# Side-chain choices in a minibinder for a DUF2799 protein

A phenylalanine projects from a helix of the target, a DUF2799 domain-containing protein from Enterobacteriaceae, and meets the second helix of an 82-residue minibinder. All structures and binding effects described here are computed, not measured.

Target sequence: MTKNSLKGDMNTRLVIMFSVSVMLTGCVKHVDRSPKGDVSLLTSNELCRAAGYAYATGNSERFYAAVAEGKKRDANHTIGITGPECGTMSNLGALQAQQDAQENQLAQARFAAGMQNLSNALAQQQQMQIQQQAAFDANMQATQNNYQLQQLNNNISQLNNNLSN

Starting binder: PSEETKKIIEQLKEIIKNSDNPELLSYALDFLSILFADLPDLEYIIETLEDVKEELEKKENPSEGLIASVEKQIEKYKKELQ

This is the structural model for those sequences.
Amino acid sequence: MTKNSLKGDMNTRLVIMFSVSVMLTGCVKHVDRSPKGDVSLLTSNELCRAAGYAYATGNSERFYAAVAEGKKRDANHTIGITGPECGTMSNLGALQAQQDAQENQLAQARFAAGMQNLSNALAQQQQMQIQQQAAFDANMQATQNNYQLQQLNNNISQLNNNLSN
Amino acid sequence: PSEETKKIIEQLKEIIKNSDNPELLSYALDFLSILFADLPDLEYIIETLEDVKEELEKKENPSEGLIASVEKQIEKYKKELQ
């Protein structure tokens, strides 16, 4: 009996859990292997990798900054790497961006699946408790109806006895 | 961890506290594990798992399997803290 009352509290808390499910945007894993910081502080290899990463992720501001810095180093003869070496690093950056996106998408999918599984289980338990409560209420009404019918039958029997005498 | 994440974790702890349904308990524990994967605060994770273990142990018919799973996670995170 006491445990059933505590299970009834879960129905009340279902609304809280649905609200929680809507609010979870900030909890998802995010991986970003691009070189960080001001592009002017990156080595030329890092610069090329950052450009490739930025291009692959649609980060136009970072891409443009990396290209401008690379042109500056080339003009100053300070770039220190060849075009093919830069191309190799740029391709590595794009590959890393692809891998990071896949990893981030997997993390997001796991989070969404976990939230959906929990929400489904709560909804199923609430539906079972609603059905149990409806059955209990129906039995209580039937018991009351039977009691009223007994009262009526008793009153009719009493009337019949009085009329015979 | 963020205030939003803490609020969600507290709600999951309430589900665990108030339910005797083993499937619901298992899903709630799975979701906690998903949330913990991105939390840097190992001491908070361990404290939360200790609270969850206590609630599982208090149940009228405790699940030894779920308790053992939580104990294994606590041991794992304690190792990572060192």
């Amino acid at each position: 009996m006491t445990k059933n009352s505590l299970k009834g509290d879960m129905n009340t808390r279902l609304v809280i859990m649905f609200s929680v499910s809507v609010m979870l945007t900030g909890c998802v894993k995010h991986v970003d292997r691009s070189p960080k910081g001001d592009v002017s502080l990156l080595t030329s290899n890092e610069l090329c990798r950052a450009a490739g990463y930025a291009y692959a992720t649609g980060n136009s501001e970072r891409f443009y900054a990396a290209v401008a810095e690379g042109k500056k180093r080339d003009a100053n003869h300070t770039i220190g790497i060849t075009g093919p070496e830069c191309g190799t690093m740029s391709n590595l950056g794009a590959l890393q961006a692809q891998q990071d996106a896949q990893e981030n998408q997997l993390a997001q999918a796991r989070f969404a699946a976990g939230m959906q599984n929990l929400s489904n289980a709560l909804a199923q338990q609430q539906q079972m408790q609603i059905q149990q409560q409806a059955a209990f209420d129906a039995n209580m009404q039937a018991t009351q109806n039977n009691y009223q019918l007994q009262q009526l039958n008793n009153n009719i029997s009493q009337l019949n006895n009085n009329l015979s005498n | 961890p963020s205030e939003e994440t803490k609020k969600i974790i507290e709600q999951l702890k309430e589900i665990i506290k108030n339910s005797d349904n083993p499937e619901l308990l298992s899903y709630a524990l799975d979701f906690l594990s998903i949330l913990f994967a991105d939390l840097p605060d190992l001491e908070y994770i361990i404290e939360t798992l200790e609270d969850v273990k206590e609630e599982l142990e208090k149940k009228e018919n405790p699940s030894e399997g779920l308790i053992a799973s939580v104990e294994k996670q606590i041991e794992k995170y304690k190792k990572e803290l060192q």

Each variant is made from the best design so far and compared with it. Substitutions always refer to the binder.

## L24Y

Problem: Binder Leu24, in helix 2, rests against target Ala121 and Leu122. What does tyrosine do here?

Solution: Predicted binding is reduced, and Leu24 stays. The variant has no reliable pose, but a large ring with a hydroxyl may fit this nonpolar patch poorly.

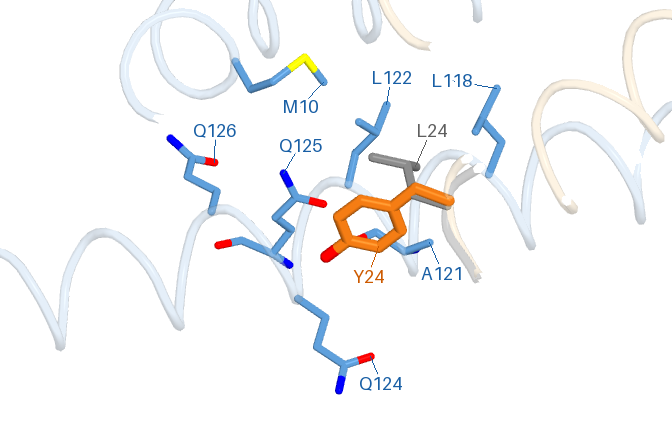
L24Y laid onto the earlier design's pose near target Ala121 and Leu122, with the old side chain gray, the new one orange and target residues blue. The close-ups each come from a single predicted structure, whose polar contacts are dashed; the description keeps to bonds found in a majority of the models.

## S19L

Problem: Binder Ser19, in a loop, grazes target Gln125. How does leucine compare?

Solution: The substitution is expected to hurt and is dropped. No dependable pose emerges. Leucine cannot hydrogen-bond through its side chain, which may matter beside a glutamine.

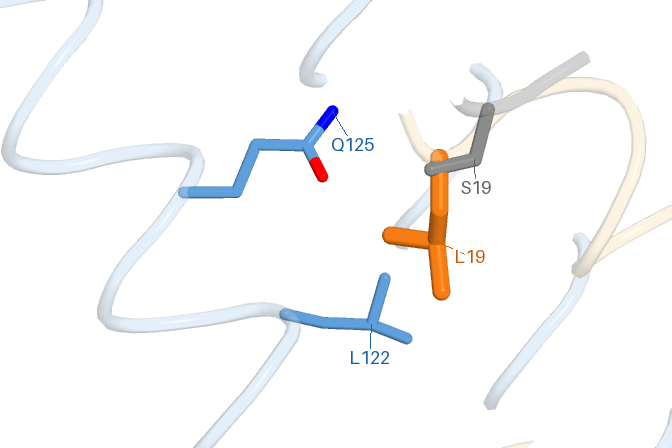
S19L with target Leu122 and Gln125.

## L12W

Problem: Binder Leu12, in helix 1, only brushes target Leu118. What follows from placing tryptophan there?

Solution: The modelled interface deteriorates, so Leu12 remains. The variant's placement is uncertain; the bulky indole may crowd the target or the binder's own helices.

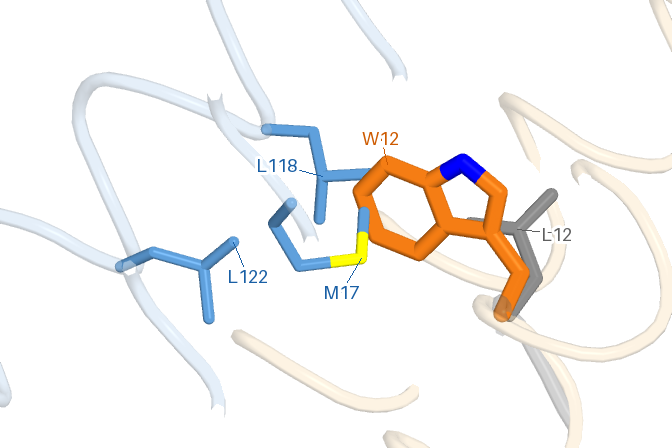
L12W laid onto the earlier design's pose near target Met17, Leu118 and Leu122.

## Q11F, N18D and L24P

Problem: Binder Gln11 grazes target Met17, binder Asn18 lies against target Met10, and binder Leu24 meets target Ala121 and Leu122. How do these substitutions fare together?

Solution: This variant is expected to be a weaker binder and is set aside. It has no trustworthy pose. Proline is a plausible culprit because it disrupts helices, but its effect is not isolated.

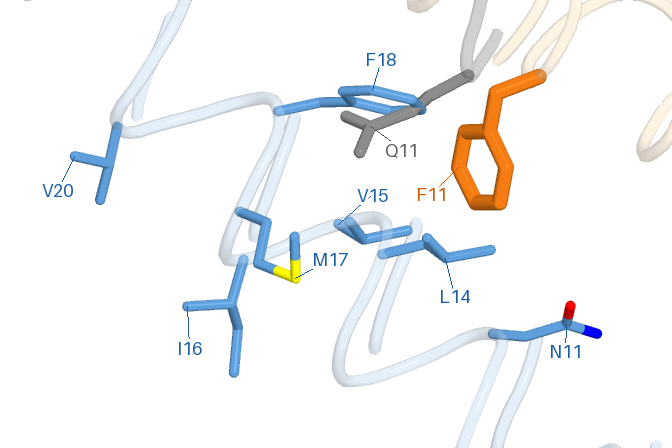
Q11F with target Leu14, Met17 and Phe18.

## I8T

Problem: Binder Ile8, in helix 1, has no steady target contact. Does the smaller, more polar threonine matter?

Solution: Predicted binding is about unchanged, and Ile8 is retained. Thr8 lightly touches target Phe18, Ser21 and Cys27, while binder Gln11 gains a hydrogen bond to the backbone of target Met17. These additions apparently offer little net benefit.

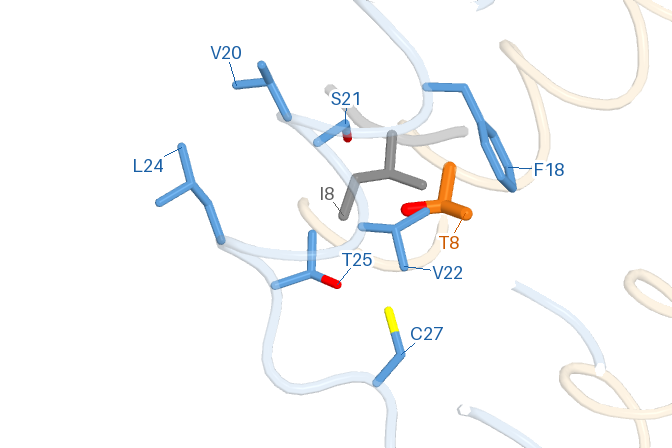
I8T with target Phe18, Ser21 and Cys27.

## I34V, L35I and D38R

Problem: Along binder helix 2, Ile34 skims target Arg110, Phe111 and Gly114, Leu35 leans on target Phe111, and Asp38 meets target Lys29. What is the combined effect?

Solution: The set is predicted to diminish binding and is discarded. No pose is reliable. Arginine could repel target Lys29, or the altered branching could loosen the fit around target Phe111; the causes cannot be separated.

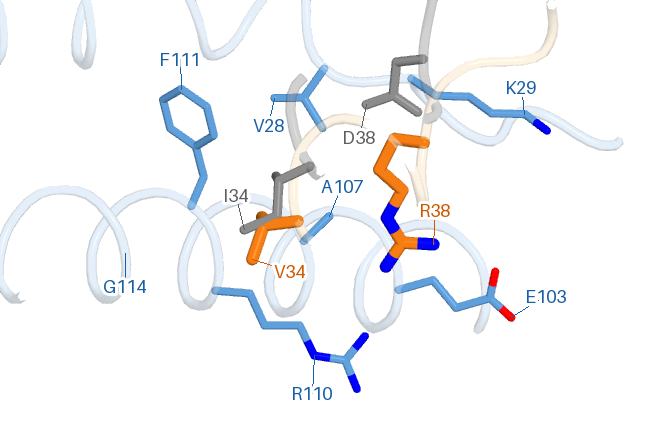
D38R and I34V with target Lys29, Arg110 and Phe111.

## Y27A

Problem: Binder Tyr27, in helix 2, covers target Asn117, Leu118 and Ala121. What happens with alanine?

Solution: Predicted binding is improved, making this the best design so far. Ala27 still meets target Asn117 and Leu118, and binder Ile8 now rests on target Phe18. Removing the ring may let the helices settle closer, and alanine also suits a helical backbone.

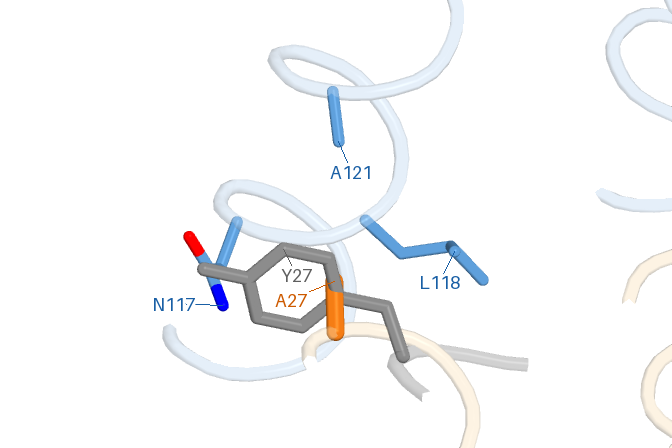
Y27A with target Asn117, Leu118 and Ala121.

## L12M, A27R and A28F

Problem: Binder Leu12 now contacts target Phe18, binder Ala27 sits against target Asn117 and Leu118, and binder Ala28 grazes that same leucine. How does this trio perform?

Solution: Predicted binding is sharply reduced, and none of the three is kept. The variant lacks a credible pose. Crowding near target Leu118 would agree with the Y27A result, though no single substitution can be blamed.

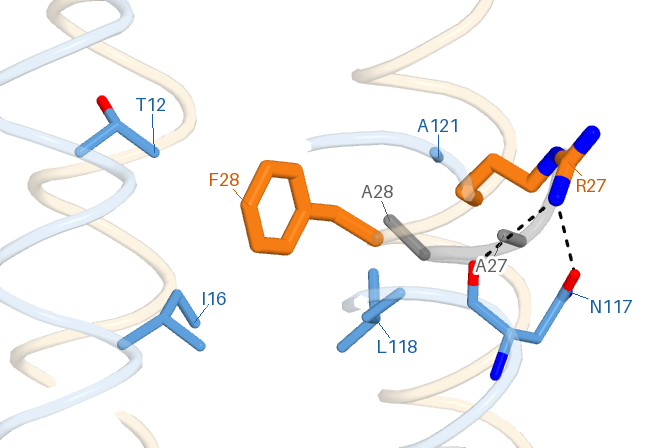
A27R and A28F with target Asn117, Leu118 and Ala121.

## I8L

Problem: Binder Ile8 now nestles against target Phe18, Val22 and Cys27. Does its isomer leucine behave differently?

Solution: Leucine is predicted to boost binding and is carried forward. Leu8 contacts target Phe18, Cys27 and Phe111, and binder Glu4 gains contact with target Leu24. Binder Gln11 and Leu12 lose target Phe18, and binder Ile15 loses target Leu122. Leucine's branching farther from the backbone may help it span both phenylalanines, outweighing those losses.

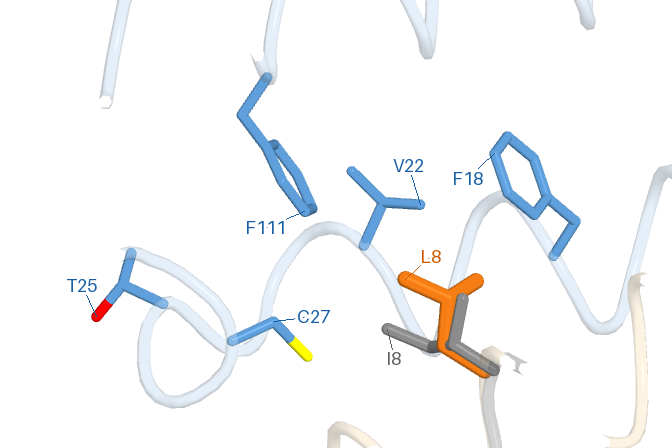
I8L with target Phe18, Cys27 and Phe111.

## L8E, E23A and F31Y

Problem: Binder Leu8 meets target Phe18, Cys27 and Phe111, and binder Glu23 skims target Ala121 and Gln124. Binder Phe31 lies among target Phe18, Phe111, Gly114, Met115 and Leu118. What do these substitutions do?

Solution: The modelled interface deteriorates badly, so the best design so far stands. No pose can be trusted. A charge at position 8 and a hydroxyl at position 31 could each be costly in these nonpolar surroundings, but neither is tested alone.

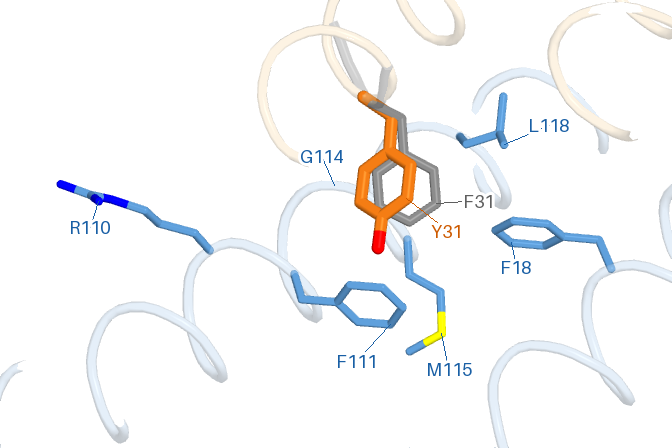
F31Y laid onto the earlier design's pose near target Phe18, Phe111, Met115 and Leu118.

## Q11M, N18H and E60A

Problem: Binder Gln11 touches target Met17 and hydrogen-bonds to target Ser21. Binder Asn18 meets target Met10, while Glu60, in a binder loop, has no steady target contact. How does this variant compare?

Solution: Predicted binding is essentially unchanged, and the set is not adopted. Binder Met11 contacts target Met17 and Phe18, His18 still meets target Met10, and Ala60 makes no steady contact. Added nonpolar contact may simply offset the lost hydrogen bond.

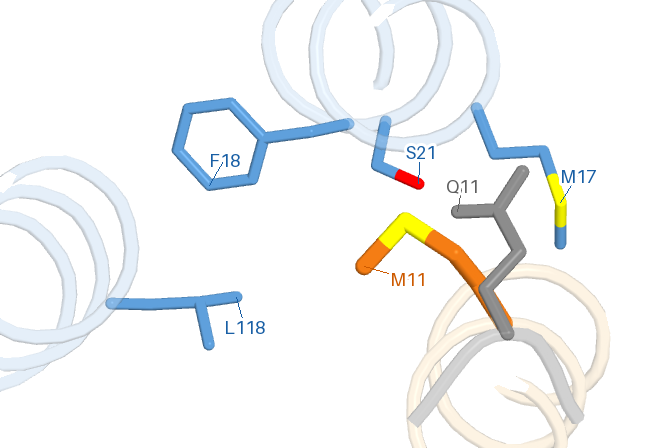
Q11M with target Met17, Phe18 and Ser21.

## Q11Y, D20G and D38E

Problem: Binder Gln11 again starts against target Met17 and Ser21. Binder loop residue Asp20 has no steady target partner, and binder Asp38 touches target Lys29. What results?

Solution: The modelled interface holds roughly level, so the earlier residues stay. Tyr11 reaches target Leu14 and Phe18, Gly20 has no steady contact, and Glu38 keeps target Lys29. Binder Glu4 loses target Leu24. Position 11 seems tolerant, and glutamate preserves the charge at position 38.

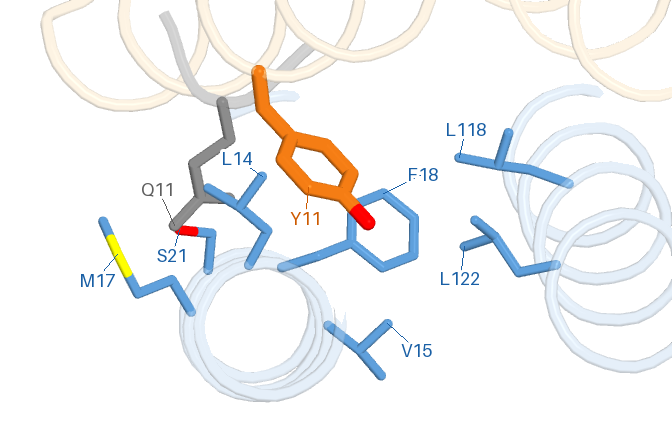
Q11Y with target Leu14, Met17 and Phe18.

## A37E, D38S and K76L

Problem: Binder Ala37, in helix 2, and Lys76, in helix 4, lack steady target contacts, while binder Asp38 meets target Lys29. What is the effect of these substitutions?

Solution: Together they are expected to help, and all three are kept. Glu37 contacts target Lys29 and forms a salt bridge with target Arg110. Ser38 hydrogen-bonds to the backbone of target Cys27, while Leu76 has no steady contact. Binder Ile34 gains target Phe111 as binder Leu8 loses it. Shifting the acid toward two basic residues is a plausible explanation, though the credit belongs to the set.

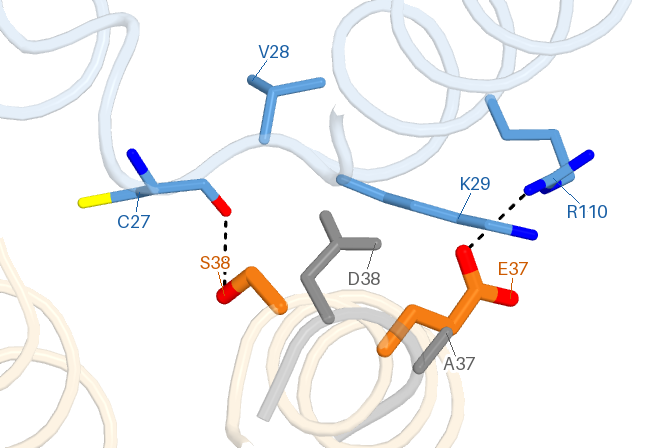
D38S and A37E, with the old binder laid onto the new pose, near target Cys27, Lys29 and Arg110.

## Q11K, N18D and L35T

Problem: Binder Gln11 and Asn18 now have no steady target contacts, and binder Leu35 leans on target Phe111. How does this combination fare?

Solution: It is expected to be a stronger binder and becomes the best design so far. Lys11 rests on target Met17, Asp18 has no steady partner, and Thr35 grazes target Cys27. Binder Leu8 regains target Phe18 and Phe111. A smaller residue at position 35 may leave Leu8 more room, but no substitution is isolated.

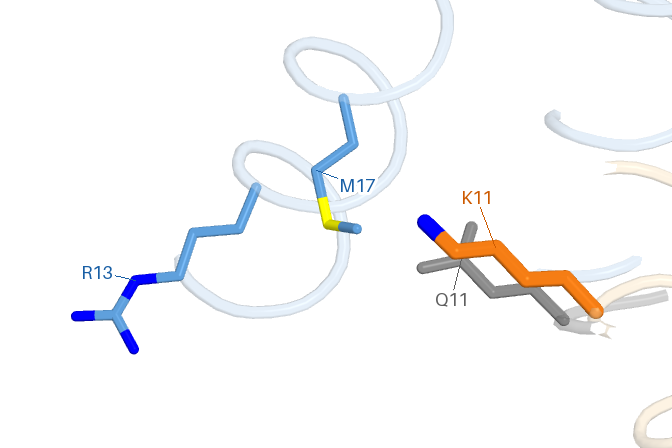
Q11K with target Arg13 and Met17.

## I34F

Problem: Binder Ile34 lies against target Arg110 and Phe111. How does an aromatic ring compare?

Solution: Predicted binding is greatly reduced, and Ile34 stays. Phe34 meets the same target residues, and binder Lys11, Leu12 and Ile15 all gain contact with target Phe18. The contacts do not explain the decline.

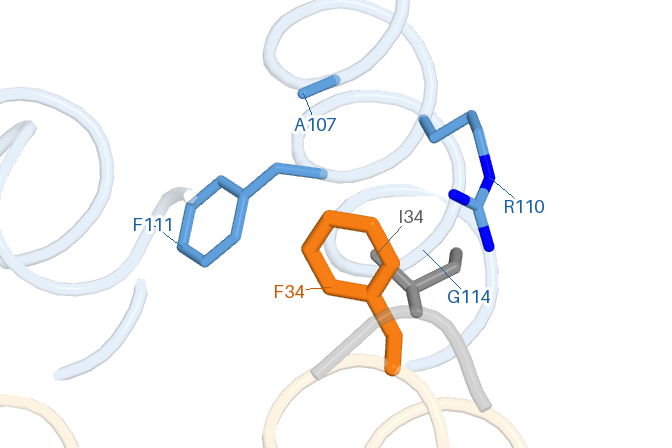
I34F with target Arg110, Phe111 and Gly114.

## The resulting design

The best design overall carries I8L, Q11K, N18D, Y27A, L35T, A37E, D38S and K76L. It is predicted to bind far better than the starting binder, and its interface is modelled with confidence.

Final binder: PSEETKKLIEKLKEIIKDSDNPELLSAALDFLSITFESLPDLEYIIETLEDVKEELEKKENPSEGLIASVEKQIELYKKELQ

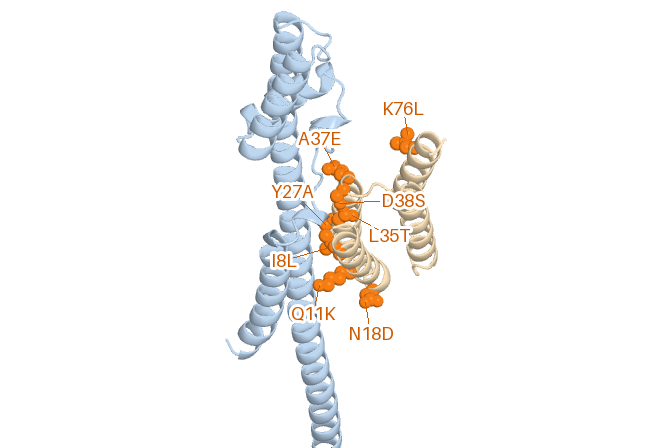
The whole final complex, with the target pale blue, the binder pale orange and side chains that differ from the start as orange spheres.

## What this target wants

The predictions favor a nonpolar center, with binder Leu8 and Phe31 both reaching target Phe18 and Phe111, and Phe31 extending to target Gly114, Met115 and Leu118. Along helix 2, they favor leucine at position 24 against target Ala121 and Leu122, a small alanine at 27 beside target Asn117 and Leu118, and isoleucine at 34 against target Arg110 and Phe111.

At the edges, the favored design uses polar side chains. Binder Ser19 hydrogen-bonds to target Gln125, Glu37 sits between target Lys29 and Arg110, and Ser38 bonds to the backbone of target Cys27 while touching target Val28. Binder Lys11 lies on target Met17, though this position appears to accept several residues.

The predictions argue against bulkier replacements at binder positions 12, 19, 24 and 34, and against tyrosine at 27. With less certainty, because they appear only in combinations, they also disfavor proline in helix 2, a positive charge at 38, large residues at 28, and a charge at 8 or a hydroxyl at 31.